Mutations in a nanobody designed against a dioxygenase ferredoxin

This site on the ferredoxin subunit of the naphthalene 1,2-dioxygenase system poses a mixed chemical problem. Nonpolar phenylalanine, proline and leucine side chains lie among acidic residues, a glutamine and exposed backbone, so a binder must cover greasy surface without stranding polar groups. All structures and binding effects described here are computed, not measured.

Target sequence: MTVLNKKQSFIYETKAWRIVMSWIGVCDAEQVQEDFPFSGNVEGKEIGVYLIDGEYYALEDVCPHAYALLSQGFVEDGKVECPLHEAVFDVKTGQCLHGPGGRNLNRYPVRVFENQIQITFVEETVA

Starting nanobody: QVQLVESGGGLVQAGDSLRLSCAASGRSVSKFTAAWFRQAPGKEREFVAAINRKDGNTYYADSVRGRFTISKDNAKNTVNLRMNSLKSEDTAIYYCAASSIWFSDLLRRPELYVYWGQGTQVTVSS

The predicted pose of the binder on its target:
Amino acid sequence: MTVLNKKQSFIYETKAWRIVMSWIGVCDAEQVQEDFPFSGNVEGKEIGVYLIDGEYYALEDVCPHAYALLSQGFVEDGKVECPLHEAVFDVKTGQCLHGPGGRNLNRYPVRVFENQIQITFVEETVA
Amino acid sequence: QVQLVESGGGLVQAGDSLRLSCAASGRSVSKFTAAWFRQAPGKEREFVAAINRKDGNTYYADSVRGRFTISKDNAKNTVNLRMNSLKSEDTAIYYCAASSIWFSDLLRRPELYVYWGQGTQVTVSS
Repeated sequence: MTVLNKKQSFIYETKAWRIVMSWIGVCDAEQVQEDFPFSGNVEGKEIGVYLIDGEYYALEDVCPHAYALLSQGFVEDGKVECPLHEAVFDVKTGQCLHGPGGRNLNRYPVRVFENQIQITFVEETVA
Repeated sequence: QVQLVESGGGLVQAGDSLRLSCAASGRSVSKFTAAWFRQAPGKEREFVAAINRKDGNTYYADSVRGRFTISKDNAKNTVNLRMNSLKSEDTAIYYCAASSIWFSDLLRRPELYVYWGQGTQVTVSS
């Protein structure tokens, strides 16, 4: 039996803009292993969640060069290798380190709350 | 950065057993998903067997289930295929393949394997 956790939102307000930071549940923390990241669709985005040296990192999961899930690749020394094209990315920074002319990966803030991995998207609203 | 070399093929009689070996270099066999594929003349390359790098579970094509066994030997860094009760329809070039993929429903798809050996011929005569 699963209880759906509601989206948790924190509001940071400035004179001209309100920034909404919403934490979205992704998976249980135990589903993320150092050699076997979590992969899932989170509000329309393919997200990979990695465990590197005791810390969690969330990156876009579709390789920029072709549809392949990076979380299915080899994860070693804080790097992930695309399973099809051998492009290599730094997991902590999303930086493309090697491979066919690619871009860096989008990163998402990540936390553990009540044994759940949560990520956030930065949302802007007009004040 | 995985190199694979098959050996152990040859000419055998129907009903015989044969053991194929795939020597790996560049990465420990414990770190990749391994598979065997085969290709008969004029046919598409077909899945034979795989062993998942995550949990060590094995998968087989229906045509070989119960007769073939895939395994890894970490000490020799090899992937092996033991083939019992060989039939003439097992005649093919057998290829060793490697991938990082570990979702079990993807292991039969040859396009998801990046590293391939050169192949070894198995011929089963009656």

Residues are numbered sequentially along each chain, not by an antibody scheme. At the outset, the binder's CDR3 loop lies along the target's Gln72, Gly73 and Phe74 and reaches Pro83, Leu84, Glu81 and Glu86. CDR1 meets the target's Phe74 and Glu76, and CDR2 its Phe36, Gly73 and Phe74. Each mutant is made from the running best, initially the starting nanobody, and compared with it.

Mutant 1. After Ser100 to Glu in CDR3, the binder is predicted to hold the target far more loosely than the running best does. The serine hydrogen-bonds to the backbone of the target's Gln72 and packs against Gly73 and Phe74. The mutant has no reliable bound position, plausibly because glutamate cannot donate that bond and brings charge toward an acidic surface.

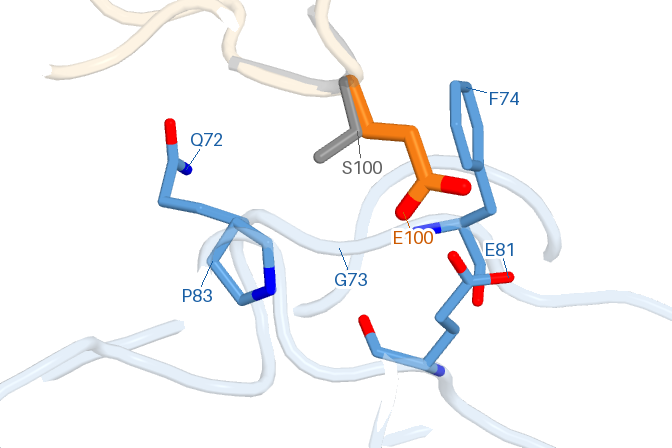
Ser100 to Glu, overlaid on the earlier pose near Gln72, Gly73 and Phe74, with the old side chain gray, the new one orange and target residues blue. Each close-up shows one of several predicted models, with close polar atoms joined by dashes; the text follows the consensus of the predictions, so the two can differ.

Mutant 2. The variant with Trp102 to Arg and Phe103 to Glu, both in CDR3, is predicted to bind less tightly. Arginine keeps tryptophan's packing on the target's Phe36 and hydrogen-bonds to the backbone of Phe36, Pro37 and Ser71, while glutamate bonds to Gln72. However, both positions stop packing on Gln72, and the binder's Ile101 leaves Gln72 and Pro83. The new polar contacts apparently do not repay the lost packing.

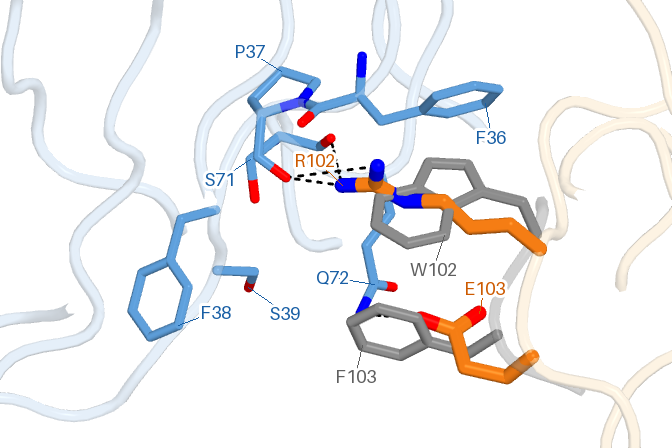
Trp102 to Arg and Phe103 to Glu, with the target's Phe36, Pro37, Ser71 and Gln72.

Mutant 3. Ser100 to Gly is likely a large setback for predicted binding. No dependable complex emerges. Glycine adds neither bulk nor charge, so the probable cause is loss of the hydroxyl that bonds to the target's Gln72 backbone, perhaps along with a floppier loop.

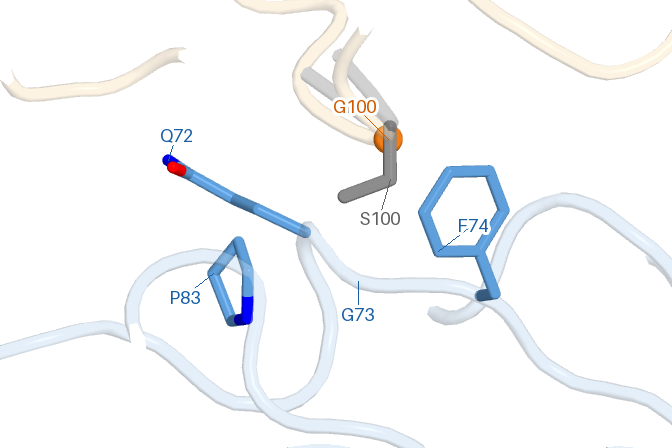
Ser100 to Gly, beside the target's Gln72, Gly73 and Phe74.

Mutant 4. The binder bearing Val114 to Asp in CDR3 falls far short of the running best in predicted binding. Valine rests on the target's Leu84, whereas the mutant cannot be placed with confidence. A carboxylate is presumably a poor partner for leucine, particularly with the target's Glu86 nearby.

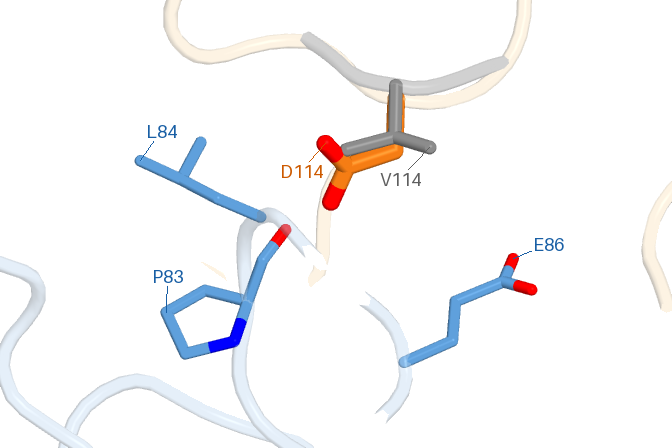
Val114 to Asp, overlaid on the earlier pose near the target's Pro83, Leu84 and Glu86.

Mutant 5. With Ser99 to Gly and Ser100 to Tyr, computed affinity decreases sharply, and the binding geometry becomes uncertain. Ser99 only grazes the target's Phe74, while Ser100 supplies the bond to the Gln72 backbone. The tyrosine is therefore the likelier cause, though this pair cannot establish that.

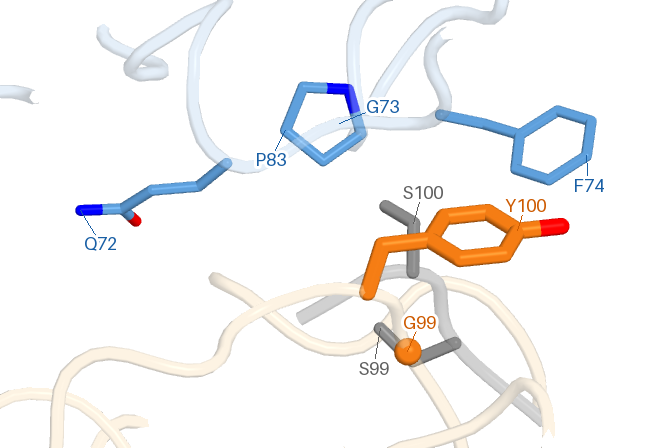
Ser99 to Gly and Ser100 to Tyr, near the target's Gln72, Gly73 and Phe74.

Mutant 6. When Lys54 to Pro in CDR2 is combined with Ser100 to Arg, predicted affinity falls steeply. Lys54 packs on the target's Phe36 in the running best, but the mutant has no trustworthy placement. Proline may distort CDR2, and arginine may be too long for the serine's space against Gly73 and Phe74.

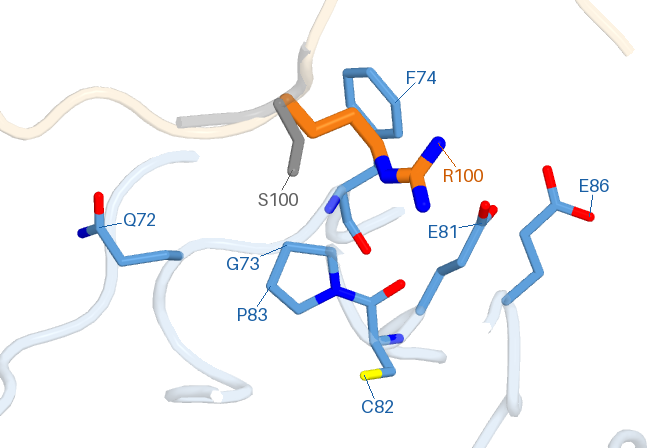
Ser100 to Arg, overlaid on the earlier pose near the target's Gln72, Gly73 and Phe74.

Mutant 7. After Phe103 to Asn, the binder is predicted to hold the target more tightly. Position 103 stops packing on the target's Gln72 but keeps its main-chain hydrogen bond to it, which needs no aromatic ring. The binder's Trp102 gains packing on Pro37 and a bond to the Ser71 backbone, and its Leu106 reaches Gln72. Meanwhile, the binder's Phe32 loses its packing on Phe74, and Ile101 its packing on Gln72 and Pro83. The smaller, polar residue may let the loop settle better, and this mutant becomes the running best.

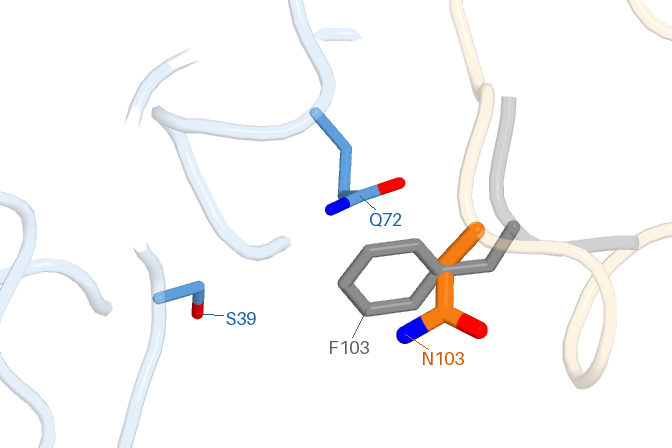
Phe103 to Asn, with the target's Ser39 and Gln72.

Mutant 8. The variant with Arg27 to Ser and Phe32 to Ile, both in CDR1, is predicted to bind far less tightly, with no well-defined complex. Arg27 packs on the target's Phe74 and forms a salt bridge with Glu76, roles for which serine lacks the reach and charge. Phe32 now only brushes Phe74, which suggests, without proving, that the arginine is the greater loss.

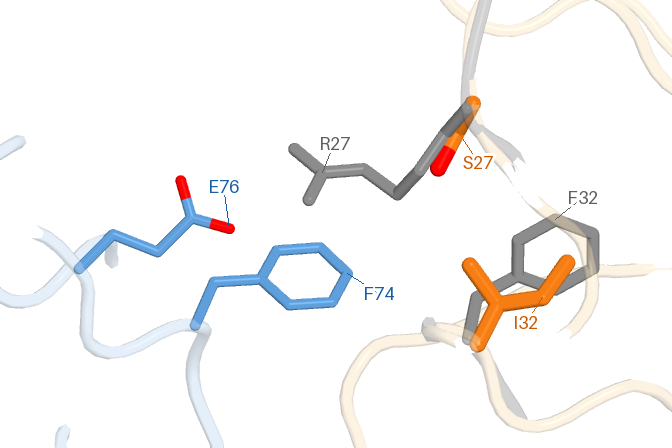
Arg27 to Ser and Phe32 to Ile, overlaid on the earlier pose near the target's Phe74 and Glu76.

Mutant 9. Tyr115 to Leu in CDR3 is likely a major setback for computed binding, and leaves the placement unresolved. In the running best the tyrosine makes only marginal contact with the target's Glu81 and Glu86, so its contacts do not explain the size of the effect. It does hydrogen-bond to both in the starting design, an option leucine lacks.

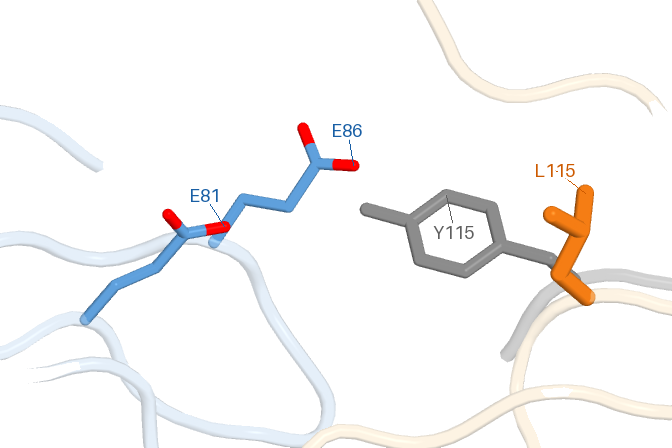
Tyr115 to Leu, beside the target's Glu81 and Glu86.

Mutant 10. The binder bearing Ser100 to Tyr alone greatly underperforms the running best in the predictions, yielding no credible complex. The mutation is thus damaging without the glycine of mutant 5. Tyrosine has a hydroxyl, but its ring probably holds that group too far out to bond to the target's Gln72 backbone as serine does.

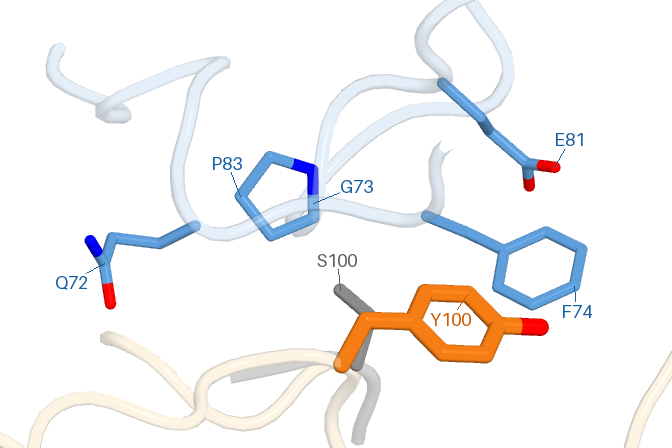
Ser100 to Tyr, near the target's Gln72, Gly73 and Phe74.

Mutant 11. With Ser100 to Ala and Trp102 to Arg, predicted affinity decreases greatly. Alanine packs on the target's Gly73, Phe74 and Pro83 but cannot bond to the Gln72 backbone. Arginine retains contact with Phe36, Ser71 and Gln72, but not tryptophan's packing on Pro37 and Ser71. The binder's Asn103 loses its bond to Gln72, Arg53 leaves Phe74, and Lys54 leaves Phe36. New salt bridges, from the binder's Arg27 to Glu81 and Lys31 to Asp35, apparently cannot offset this disruption.

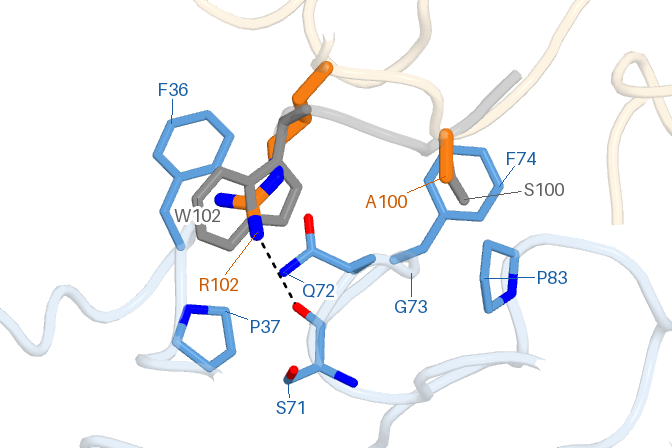
Ser100 to Ala and Trp102 to Arg, with the target's Phe36, Pro37, Gln72 and Phe74.

Mutant 12. When Leu112 to Gln and Val114 to Thr enter CDR3, modelled affinity falls. Both original side chains pack on the target's Leu84. Glutamine hardly reaches it, and threonine instead hydrogen-bonds to the Pro83 backbone, while the binder's Arg27 loses its salt bridge with Glu76. As with aspartate at 114, polar groups seem a poor trade for nonpolar contact here.

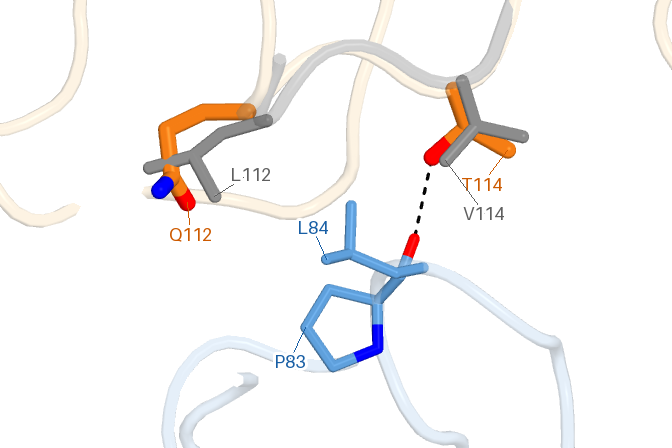
Leu112 to Gln and Val114 to Thr, near the target's Pro83 and Leu84.

Mutant 13. After Arg53 to Met in CDR2, the binder is expected to hold the target much more loosely, and its position is indeterminate. Arginine packs on the target's Phe36 and Phe74 and hydrogen-bonds to the Gly73 backbone. Methionine offers a long, flexible chain but no donor or charge, suggesting that packing alone is insufficient.

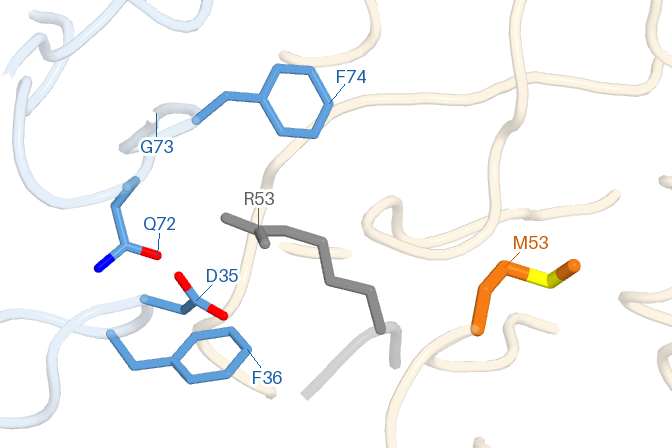
Arg53 to Met, overlaid on the earlier pose near the target's Phe36, Gly73 and Phe74.

Mutant 14. The variant with Ser99 to Arg and Ser100 to Leu is predicted to bind far less tightly, without a convincing bound arrangement. Both mutations add bulk beside the target's Phe74, and leucine removes the hydroxyl that bonds to the Gln72 backbone. This fits the other results at position 100, leaving the effect of Arg99 unknown.

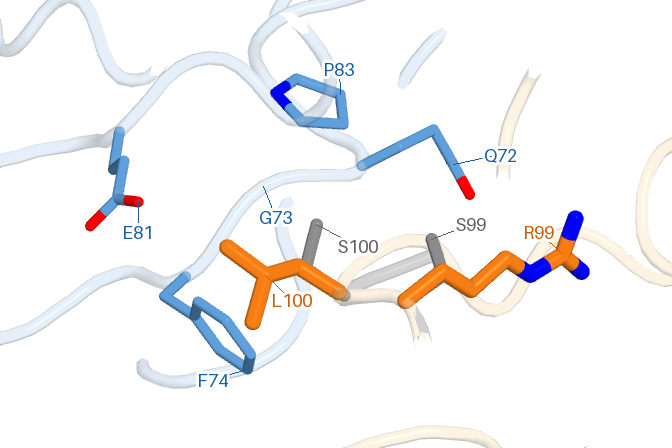
Ser99 to Arg and Ser100 to Leu, overlaid on the earlier pose near the target's Gln72, Gly73 and Phe74.

Mutant 15. Leu112 to Ile with Val114 to Leu is likely an improvement in predicted binding. Ile112 largely withdraws from the target's Leu84, but the longer Leu114 packs on both Leu84 and Glu86. In CDR1, Arg27 adds a salt bridge with the target's Glu81, Lys31 forms one with Asp35, and Phe32 returns to Phe74. The contacts that Trp102 and Leu106 gained in mutant 7 are lost. Greater nonpolar reach at 114 may help, but neither mutation is tested alone, and both pass into the new running best.

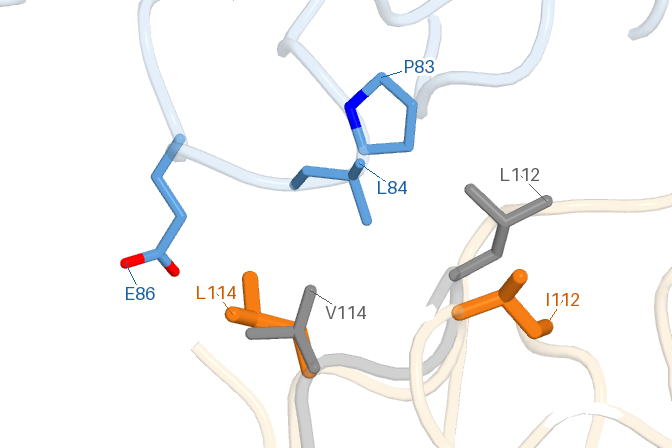
Leu112 to Ile and Val114 to Leu, with the target's Pro83, Leu84 and Glu86.

Mutant 16. The binder bearing Arg27 to Gly is computed to perform far worse than the running best and cannot be positioned reliably. Glycine removes a side chain that packs on the target's Phe74 and pairs with Glu76 and Glu81. This single mutation supports the suspicion raised by mutant 8 that the arginine matters.

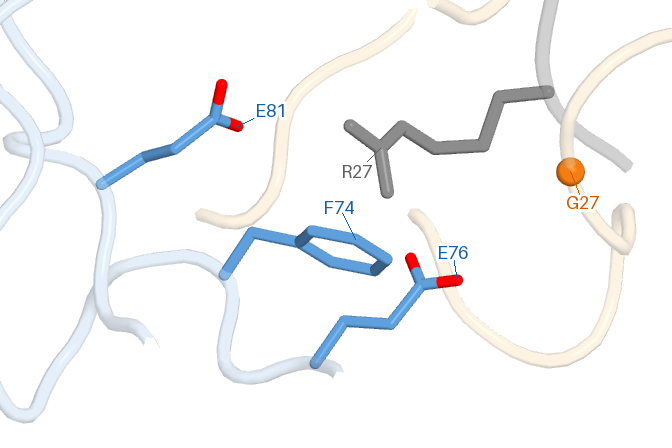
Arg27 to Gly, near the target's Phe74, Glu76 and Glu81.

Mutant 17. With Glu111 to Ile and Tyr115 to His in CDR3, predicted affinity decreases steeply, and no clear binding mode remains. Glu111 scarcely contacts the target's Leu84, whereas Tyr115 now hydrogen-bonds to Glu81 and Glu86 and packs on Glu86. Histidine may be too short to do the same, although the isoleucine could also contribute.

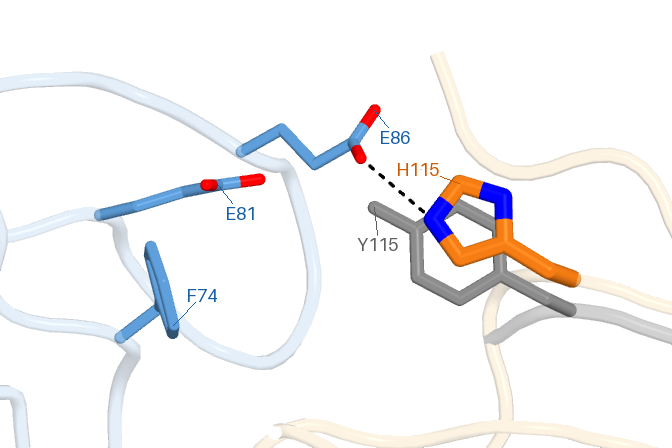
Tyr115 to His, beside the target's Phe74, Glu81 and Glu86.

Mutant 18. When Arg53 to Tyr is paired with Ser100 to Asn, computed affinity falls sharply, and the complex is poorly defined. The original residues bond to adjacent stretches of target backbone, Arg53 at Gly73 and Ser100 at Gln72. Both replacements can donate hydrogen bonds, but probably not with the same geometry, and either could be responsible.

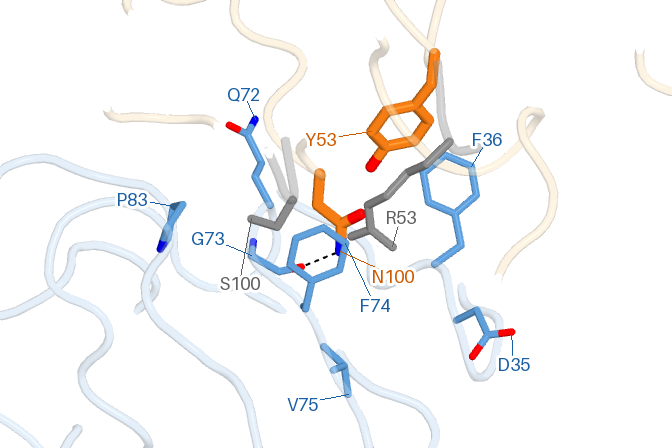
Arg53 to Tyr and Ser100 to Asn, near the target's Phe36, Gln72, Gly73 and Phe74.

The best design overall is mutant 15, which carries Phe103 to Asn, Leu112 to Ile and Val114 to Leu. It is predicted to bind far better than the starting nanobody, although confidence in its modelled interface is only moderate.

Final nanobody: QVQLVESGGGLVQAGDSLRLSCAASGRSVSKFTAAWFRQAPGKEREFVAAINRKDGNTYYADSVRGRFTISKDNAKNTVNLRMNSLKSEDTAIYYCAASSIWNSDLLRRPEIYLYWGQGTQVTVSS

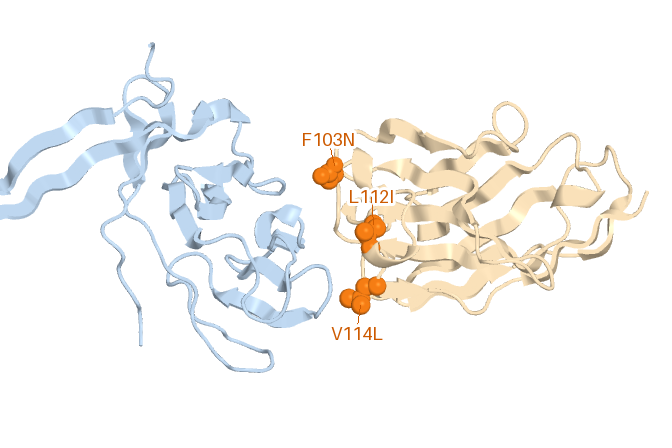
The final complex, with the target pale blue, the binder pale orange and side chains that differ from the start as orange spheres.

The predictions favor a binder that hydrogen-bonds to the target's backbone at Gln72 and Gly73, using a small serine at position 100 and an arginine at 53. Beside these, they favor Trp102 against the target's Phe36 and Gln72, and asparagine over phenylalanine at 103, where the main chain makes the bond. The acidic residues appear best served by the binder's Arg27, which covers Phe74 while pairing with Glu76 and Glu81, and by Tyr115, which reaches Glu81 and Glu86. Near the target's Leu84, they favor a nonpolar side chain at 114, with leucine there and isoleucine at 112 the best pairing tried.

The predictions argue against replacing Ser100 with anything tried, larger or smaller, against shortening Arg27 or Tyr115, against removing the polar tip of Arg53, and against polar or acidic groups facing Leu84. Arginine at 102 is also disfavored, though it is only tested alongside other mutations.